The site posed a mixed chemical problem: hydrophobic and aromatic side chains lay among lysines, so a binder had to cover greasy surface while accommodating positive charge. The target was a DUF493 domain-containing protein from Bacteroidota, and the binder was an antibody Fv.

Target sequence: MFMQSPQSPFGNNEKLKFPLSYDLKIIVISGNNHDDNKAMCEQIFVKLNVRFSNWRQKESKKGKYTSYTVHVRIIDEMMMKQLYAELNSIPGIKMAI

Starting Fv: VH: QVQLKESGPGLVAPSQSLSITCTVSGLSLSGHAMNWVRQPPGKGLEWLGMIALMGVAFYNSTLKSRLSISKDNSKSQIFLKMNSLQTIDDARYYCVRNTDDGVELEYWGQGTLVTVSA VL: QAVVTQESALTTSPGETVTLTCRSSTGAVTESHYANWVQEKPDHLFTGLIGATDNRLPGVPARFSGSLIGDKAALTITGAQTEDEAIYFCALLSNGQWVFGGGTKLTVL

Predicted structure:
């Protein structure tokens, strides 16, 4: 195994400039009420000091999952990587895209 | 209509790096998460990683130290780089687009064959 | 590390109903695994069929359906056709990663 720095997730011309605000999309299996789903995500936002606002949602075609959208402010690349990693590591409840 | 086309080197020497480009037509990359998947000859599929809408990449944990996924929305391209190739990395490499606002592995490219040999 | 297991091969006949299954080594498959089903036809032509357990993707024939049966994800083909002869892979989301099964080779005779 090589002892080297982590690889950058960003490509040549798509370097993000921080701080960055955007609409984060989070996929959750339908079945829990929306407030509970948002609270689970918000625990991660608070833990990582991510500012967030303006929640909205839509149901999938068959209502099997809900796509949430929340506006977030990300101050650097490390915060962004941690946020997505923590959201995506929750088995079957959350998938951030 | 959506098309995904992978372009890679074909043949790579052991211990060298692999670079593959996926070119997407018929959609904007900024609307869909994109995946890399490989299939070794005569074997099943292995997920390599995903790049999210804003460019954050996630990797198969067993391969993470060797992988880099990035994209260029202006060229409608997604990139895979893999370091330190060995013969166990022989495979057909595919890019895969998720559904809009979804998690479904919907559209697959034709794949590009990569062979690791001297 | 999750291991996803599928039947290696199944044989059916035109007009018959066949069910393919997908099991996880870590326990029961649930909605939280977001089971996907993917079809591979010659030569290396992959098409997504089902996502999120039972969500049939656009353009996929209605004879394909997904479900949970017992502790497994399932793909059911109701009224199999000769063009359904293919390899079918399931994928489960486990620990933030997609894990594919080994694939089921379906023969339609």
């Amino acid at each position: 195994m090589f002892m080297q720095s982590p690889q950058s997730p960003f490509g040549n011309n798509e370097k993000l400039k921080f701080p960055l605000s955007y609409d984060l999309k989070i996929i959750v299996i339908s079945g829990n009420n929306h407030d509970d789903n948002k609270a689970m995500c918000e625990q991660i936002f608070v833990k990582l000091n991510v500012r967030f606002s303006n929640w909205r949602q839509k149901e999938s075609k068959k209502g099997k999952y809900t796509s949430y959208t929340v506006h977030v402010r990300i101050i650097d690349e490390m915060m962004m990587k941690q946020l997505y990693a923590e959201l995506n590591s929750i088995p079957g409840i959350k998938m951030a895209i | 209509q959506v098309q995904l086309k992978e372009s890679g080197p074909g043949l790579v020497a052991p211990s060298q790096s692999l670079s593959i480009t996926c070119t997407v037509s018929g959609l904007s990359l900024s609307g869909h998460a994109m995946n890399w998947v490989r299939q070794p000859p005569g074997k099943g599929l292995e997920w390599l990683g995903m790049i999210a809408l804003m460019g954050v990449a996630f990797y198969n944990s067993t391969l993470k130290s060797r992988l880099s996924i990035s994209k260029d929305n202006s060229k409608s391209q997604i990139f895979l780089k893999m370091n330190s190739l060995q013969t166990i990395d022989d495979a057909r490499y595919y890019c895969v687009r998720n559904t809009d606002d979804g998690v479904e592995l919907e559209y697959w490219g034709q794949g590009t064959l990569v062979t690791v040999s001297a | 590390q999750a291991v996803v297991t599928q039947e290696s091969a199944l044989t059916t006949s035109p007009g018959e109903t066949v069910t393919l299954t997908c099991r996880s080594s870590t326990g029961a498959v649930t909605e939280s695994h977001y089971a996907n089903w993917v079809q591979e036809k010659p030569d290396h032509l992959f098409t997504g069929l089902i996502g999120a357990t039972d969500n049939r993707l656009p353009g996929v024939p209605a004879r394909f359906s997904g479900s949970l049966i017992g502790d497994k994800a399932a793909l059911t083909i109701t009224g199999a056709q000769t063009e359904d002869e293919a390899i079918y892979f399931c994928a489960l989301l486990s620990n933030g990663q997609w894990v594919f099964g080994g694939g089921t080779k379906l023969t339609v005779l």

All structures and binding changes here came from a computer model's assessment of each variant's interface, not from measurements. Numbering is sequential along each chain, without an antibody numbering scheme. Binder residues carry HC or LC for heavy or light chain, and unprefixed residues belong to the target. Each variant was compared with the template, the best design up to that point.

## Variant 1: HC Val56Tyr/LC Gly96Thr

This pair was predicted to bind much more tightly than the starting Fv. HC Val56 in CDR-H2 had rested against Met80 and Tyr84 on a target helix, and the larger tyrosine reached Lys81 as well. In CDR-L3, LC Gly96 had made no steady contact, whereas threonine packed against Asn88 and Met95.

Both mutations plausibly helped by covering more surface, but they came together and the pose shifted, so neither could take the credit alone. This became the template.

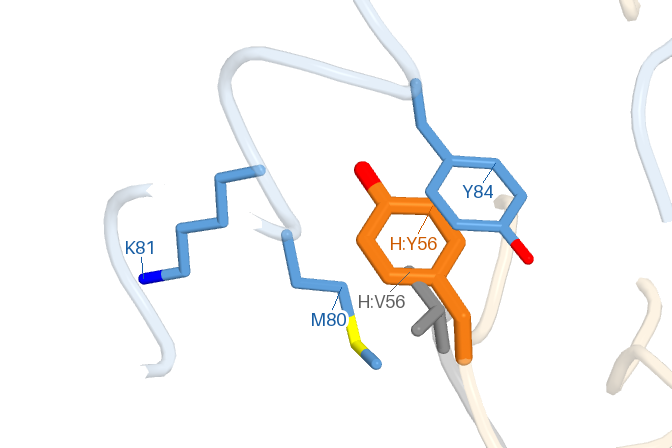
HC Val56Tyr with target Met80, Lys81 and Tyr84, showing the old side chain in gray, the new one in orange and the target's residues in blue. Only one of the repeated predictions is pictured each time, with dashes for its possible hydrogen bonds; the description keeps to bonds found in a majority of the models.

## Variant 2: LC Asn55His

Binding was predicted to weaken with LC Asn55His. The CDR-L2 asparagine had only grazed Tyr65, while histidine lay against Lys61 in a target loop. An imidazole offers a lysine no negative charge, though the contacts did not really explain the loss. The template stayed as it was.

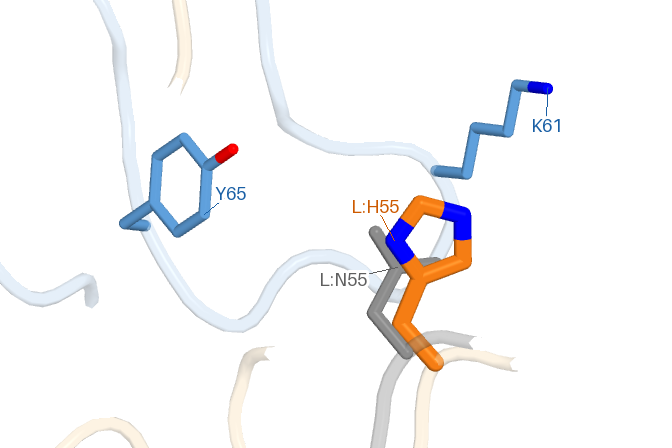
LC Asn55His near target Lys61 and Tyr65.

## Variant 3: HC Ala52Val/HC Phe58Gly

These two CDR-H2 mutations were predicted to diminish binding. Valine kept the alanine's contact with Ile97, but glycine gave up the phenylalanine's packing against Tyr84, Asn88 and Met95. The pose shifted, bringing CDR-L1 into new contacts with Ile29. Losing a ring that spanned helix and strand was the likelier cause, although it was not tested alone. Neither mutation was kept.

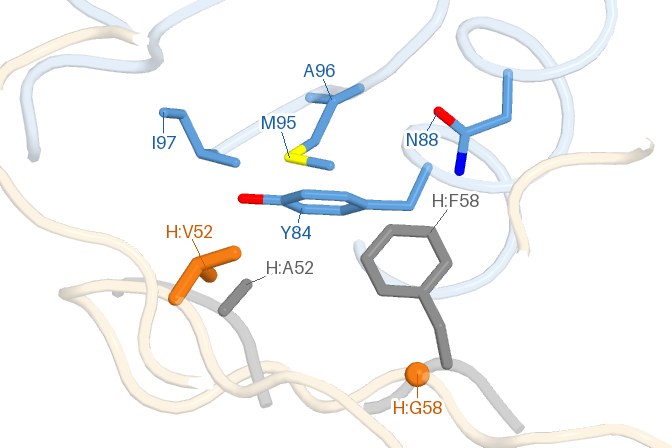
HC Ala52Val/HC Phe58Gly with target Tyr84, Asn88, Met95 and Ile97.

## Variant 4: LC Glu31Asp

The LC Glu31Asp variant was predicted to bind more tightly. Aspartate at this CDR-L1 position preserved the glutamate's packing and salt bridge with Lys64 and added a hydrogen bond to Tyr65 involving the backbone. The shorter acid may have let the loop settle closer without sacrificing its charge pair.

The pose also moved. Among other changes, HC Asp100 gained a salt bridge to Lys25, CDR-H2 picked up Pro9, and HC Tyr56 left Met80, so the benefit may not have been purely local. The mutation joined the template.

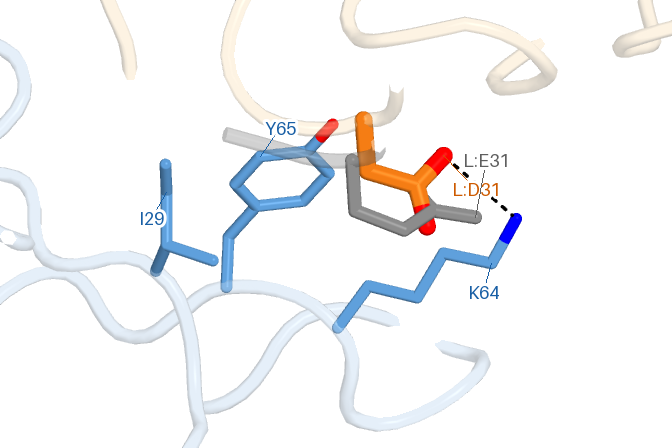
LC Glu31Asp with target Ile29, Lys64 and Tyr65.

## Variant 5: HC Met54Pro/LC Ser32Ala

Together, these were predicted to boost binding. HC Met54 in CDR-H2 had touched only Tyr22 in the template, while proline packed against Tyr22, Met80 and Tyr84. Its compact ring sits well against aromatic side chains and may also have stiffened the loop. LC Ala32 in CDR-L1 retained the serine's backbone hydrogen bond to Lys94, which evidently needed no hydroxyl.

HC Tyr56 and HC Phe58 regained Met80 and Tyr84, respectively, while the Pro9 contacts and the HC Asp100 salt bridge disappeared. The contacts pointed toward the proline without isolating its effect. Both mutations were carried forward.

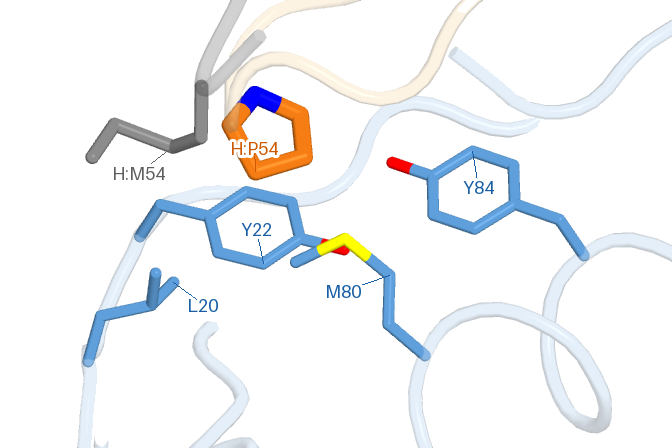
HC Met54Pro with target Tyr22, Met80 and Tyr84.

## Variant 6: HC Asp100Glu/LC Tyr34Phe

This variant was predicted to bind more weakly. In CDR-H3, HC Asp100 had made a backbone hydrogen bond to Lys25, but glutamate held no steady contact. In CDR-L1, phenylalanine kept the tyrosine's packing on Ile27, Tyr65 and Lys94 and added Ile29.

Elsewhere, a few contacts formed while HC Pro54 lost Tyr84, HC Phe58 lost Met95 and HC Val103 lost Ile97. That loosening of hydrophobic packing may have mattered more than either local change. The pair was dropped.

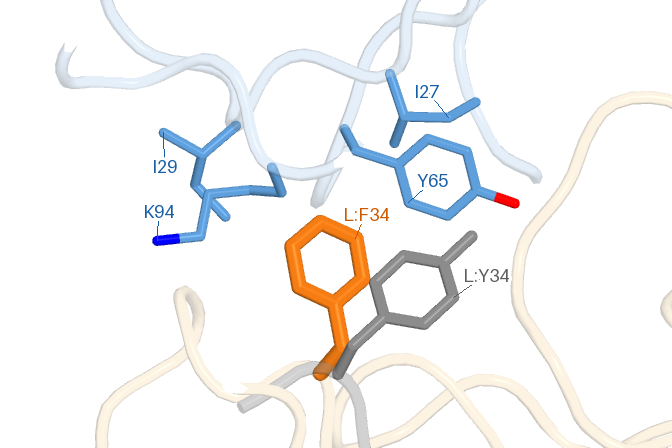
LC Tyr34Phe with target Ile27, Ile29, Tyr65 and Lys94.

## Variant 7: HC Asp101Ala

Alanine at this CDR-H3 position was predicted to diminish binding. The aspartate had formed a salt bridge with Lys58 and a backbone hydrogen bond to Ser67. Alanine lost both and merely packed against Lys25, and a methyl group was probably too little to replace them. Framework HC Asp72 also came near the like-charged Glu14. The template kept its aspartate.

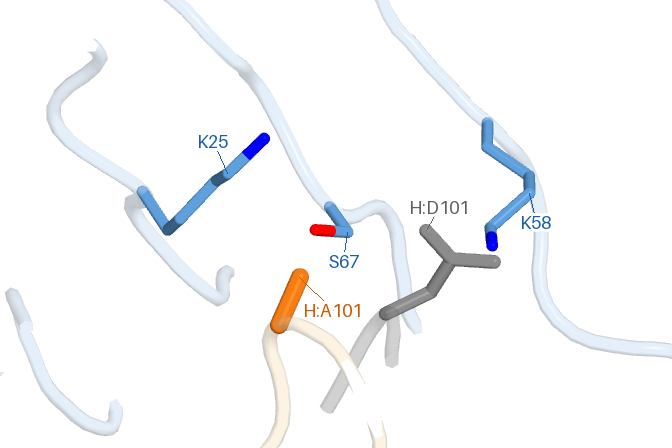
HC Asp101Ala with target Lys25, Lys58 and Ser67.

## Variant 8: HC Ala33Asn

Weaker binding was predicted for HC Ala33Asn in CDR-H1. Both side chains only brushed Ile97, but HC Leu53 lost its packing on Lys25 and Ile97, and HC Phe58 lost Asn88. The larger, polar residue may have nudged the neighbouring CDR-H2 out of place. It was not retained.

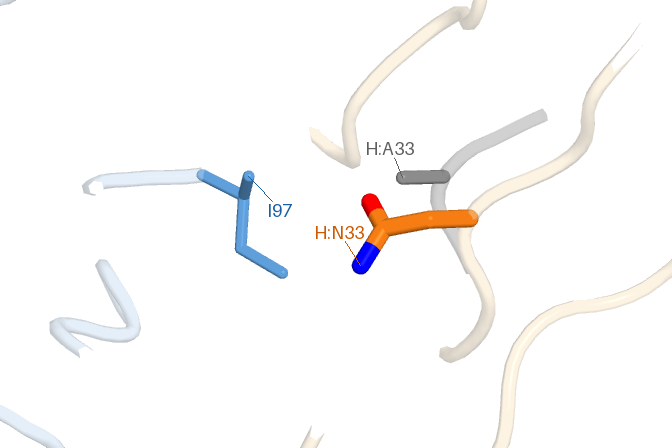
HC Ala33Asn beside target Ile97.

## Variant 9: HC Pro54Leu/LC Asp54Glu

This combination was predicted to bind far more weakly. HC Leu54 kept Tyr22 and Met80 and reached Leu16 and Leu20, but it let go of Tyr84, as did HC Phe58. In CDR-L2, LC Asp54 had packed on Lys62 and paired with Lys64, whereas glutamate formed salt bridges to both.

The new contacts looked attractive, but exposed salt bridges often contribute little. Losing the proline's shape and the hold on Tyr84 was a plausible cause, though the glutamate could not be cleared. The template was unchanged.

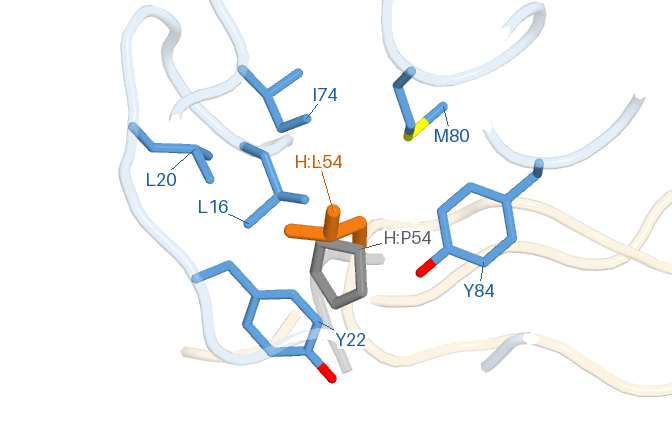
HC Pro54Leu with target Leu16, Leu20, Tyr22, Met80 and Tyr84.

## Variant 10: HC Leu53Val/LC Tyr34Leu

Predicted binding stayed about the same with this pair. Valine in CDR-H2 kept Ile97 but no longer reached Lys25. LC Leu34 kept Tyr65 and traded Ile27 and Lys94 for Ile29.

In the shifted pose, LC Asp31 lost its salt bridge and hydrogen bond, while HC Glu104 gained packing and a hydrogen bond with Tyr65. Gains and losses apparently balanced, and neither the ring nor the hydroxyl of LC Tyr34 seemed indispensable. The template remained in place.

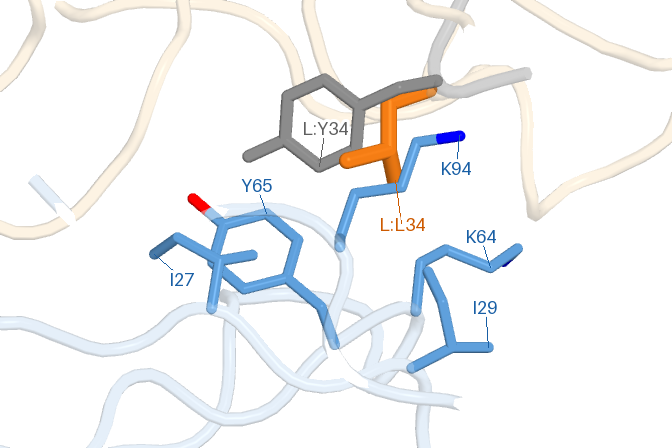
LC Tyr34Leu with target Ile27, Ile29, Tyr65 and Lys94.

## Variant 11: HC Asp100Glu

On its own, HC Asp100Glu was predicted to leave binding essentially unchanged. The backbone hydrogen bond to Lys25 gave way to a glancing contact, so that bond probably contributed little. This suggested that the loss in variant 6 came from LC Tyr34Phe or from the combination. The glutamate was not adopted.

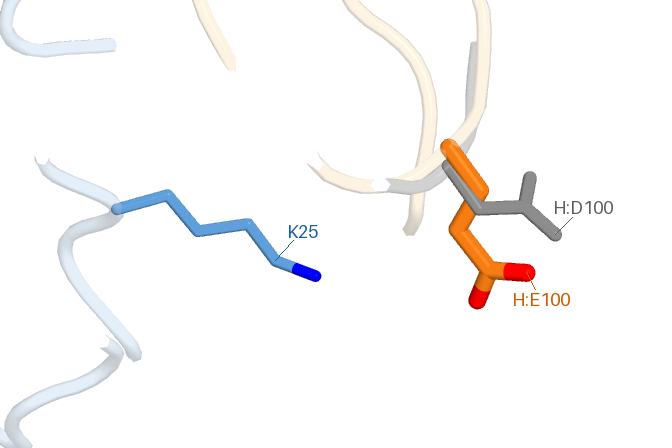
HC Asp100Glu near target Lys25.

## Variant 12: HC Gly102Leu/LC Thr53Lys

These mutations were predicted to diminish binding sharply. Leucine in CDR-H3 packed on Ile27, which glycine had hardly reached. In CDR-L2, LC Thr53 had hydrogen bonded to Tyr65, and lysine lost that bond while placing a positive charge near Lys64. Repulsion from the lysine-rich loop was the more obvious explanation, although the leucine might have contributed. Both were discarded.

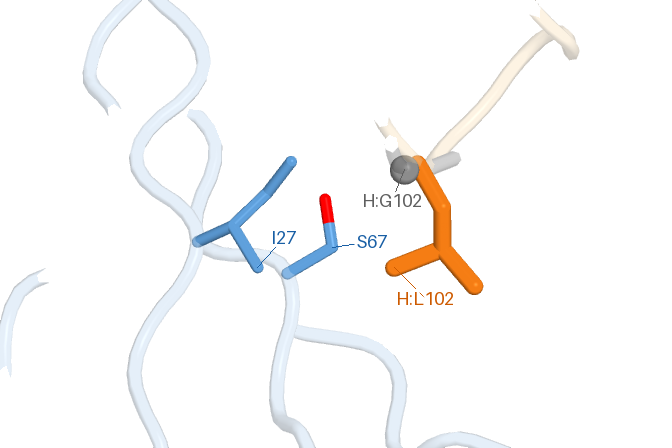
HC Gly102Leu with target Ile27 and Ser67.

## Variant 13: HC Gly102Phe/LC Thr96Met

This variant was predicted to bind about as tightly as the template. Where glycine had made almost no contact, phenylalanine lay across Lys58, Glu59, Ser60, Tyr65, Thr66 and Ser67. LC Met96 covered Asn88 and Met95, as threonine had.

The pose shifted, and CDR-H2 lost contacts with Lys25, Asn88 and Met95, perhaps cancelling the new packing. Bulk at HC position 102 could therefore be tolerated, which added to the suspicion on LC Lys53 in variant 12. The template was retained.

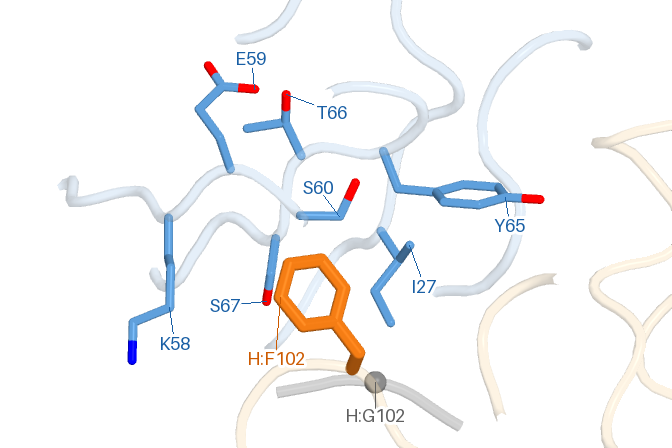
HC Gly102Phe with target Lys58, Glu59, Ser60, Tyr65, Thr66 and Ser67.

## Variant 14: HC Leu53Met/HC Asp101Phe

No appreciable change in binding was predicted for this pair. Methionine reproduced the leucine's packing on Lys25 and Ile97. Phenylalanine gave up the Lys58 salt bridge but kept the backbone hydrogen bond to Ser67 and spread over the patch that HC Phe102 had covered.

HC Asp100 took over the pairing with Lys58. Broad packing and a substitute salt bridge may explain why this aspartate replacement fared better than alanine. Neither mutation entered the template.

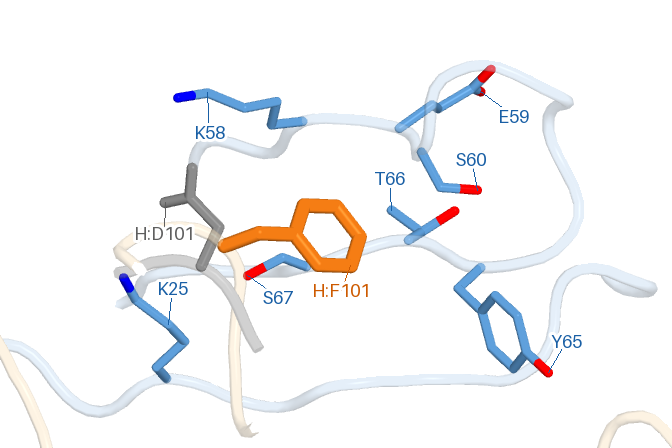
HC Asp101Phe with target Lys58, Glu59, Ser60, Tyr65, Thr66 and Ser67.

## Variant 15: HC Tyr56Thr/LC Thr96Gly

Much weaker binding was predicted for this variant. HC Thr56 touched only Met80, giving up Lys81 and Tyr84, and LC Gly96 lost both Asn88 and Met95. As the pose shifted, HC Pro54 left Tyr84 and HC Phe58 left Asn88 and Met95. The result mirrored variant 1, again suggesting that these positions jointly supported packing along the helix without separating their roles. The template stood.

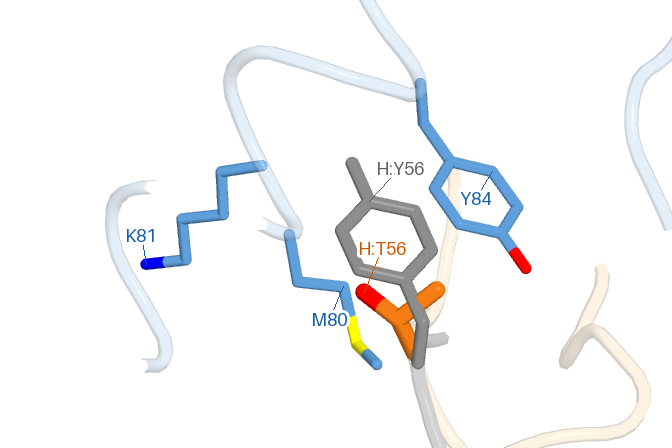
HC Tyr56Thr with target Met80, Lys81 and Tyr84.

## What the predictions favored

The best design overall was variant 5, carrying HC Met54Pro/HC Val56Tyr/LC Glu31Asp/LC Ser32Ala/LC Gly96Thr. It was predicted to bind much more tightly than the starting Fv, with a confidently modelled interface.

Final Fv: VH: QVQLKESGPGLVAPSQSLSITCTVSGLSLSGHAMNWVRQPPGKGLEWLGMIALPGYAFYNSTLKSRLSISKDNSKSQIFLKMNSLQTIDDARYYCVRNTDDGVELEYWGQGTLVTVSA VL: QAVVTQESALTTSPGETVTLTCRSSTGAVTDAHYANWVQEKPDHLFTGLIGATDNRLPGVPARFSGSLIGDKAALTITGAQTEDEAIYFCALLSNTQWVFGGGTKLTVL

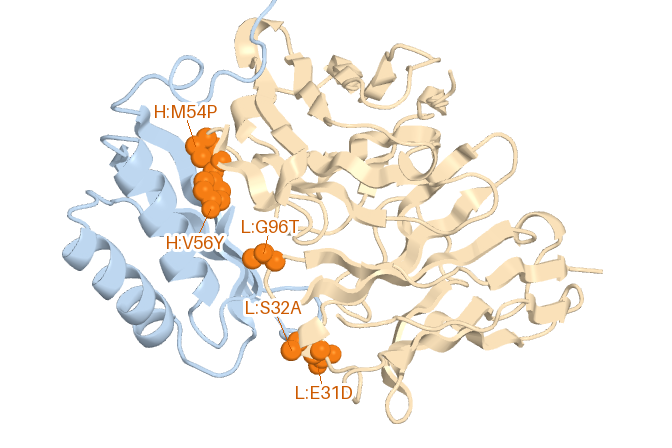
The final complex, with the target in pale blue, the binder in pale orange and side chains that differ from the start as orange spheres.

The predictions favored continuous packing over the target's Met80, Tyr84, Asn88 and Met95. That came from proline at HC 54, aromatic rings at HC 56 and HC 58, and a side chain such as threonine or methionine at LC 96. Hydrophobic residues at HC 52, HC 53 and HC 103 covered Ile97, with some freedom of size at HC 53.

Around the lysines, the model favored aspartate at LC 31 beside Lys64, and the best design kept aspartate at LC 54 and threonine at LC 53 for the same loop and the adjoining Tyr65. HC 101 suited an acid facing Lys58, or a large ring when a neighbouring acid took over.

Changes to avoid, several of them seen only in pairs, were positive charge near Lys64, small residues at HC 56, HC 58, HC 101 or LC 96, leucine at HC 54, asparagine at HC 33, histidine at LC 55 and possibly phenylalanine at LC 34. Extra contacts at the rim brought no predicted gain when the packing around Tyr84 and Met95 loosened.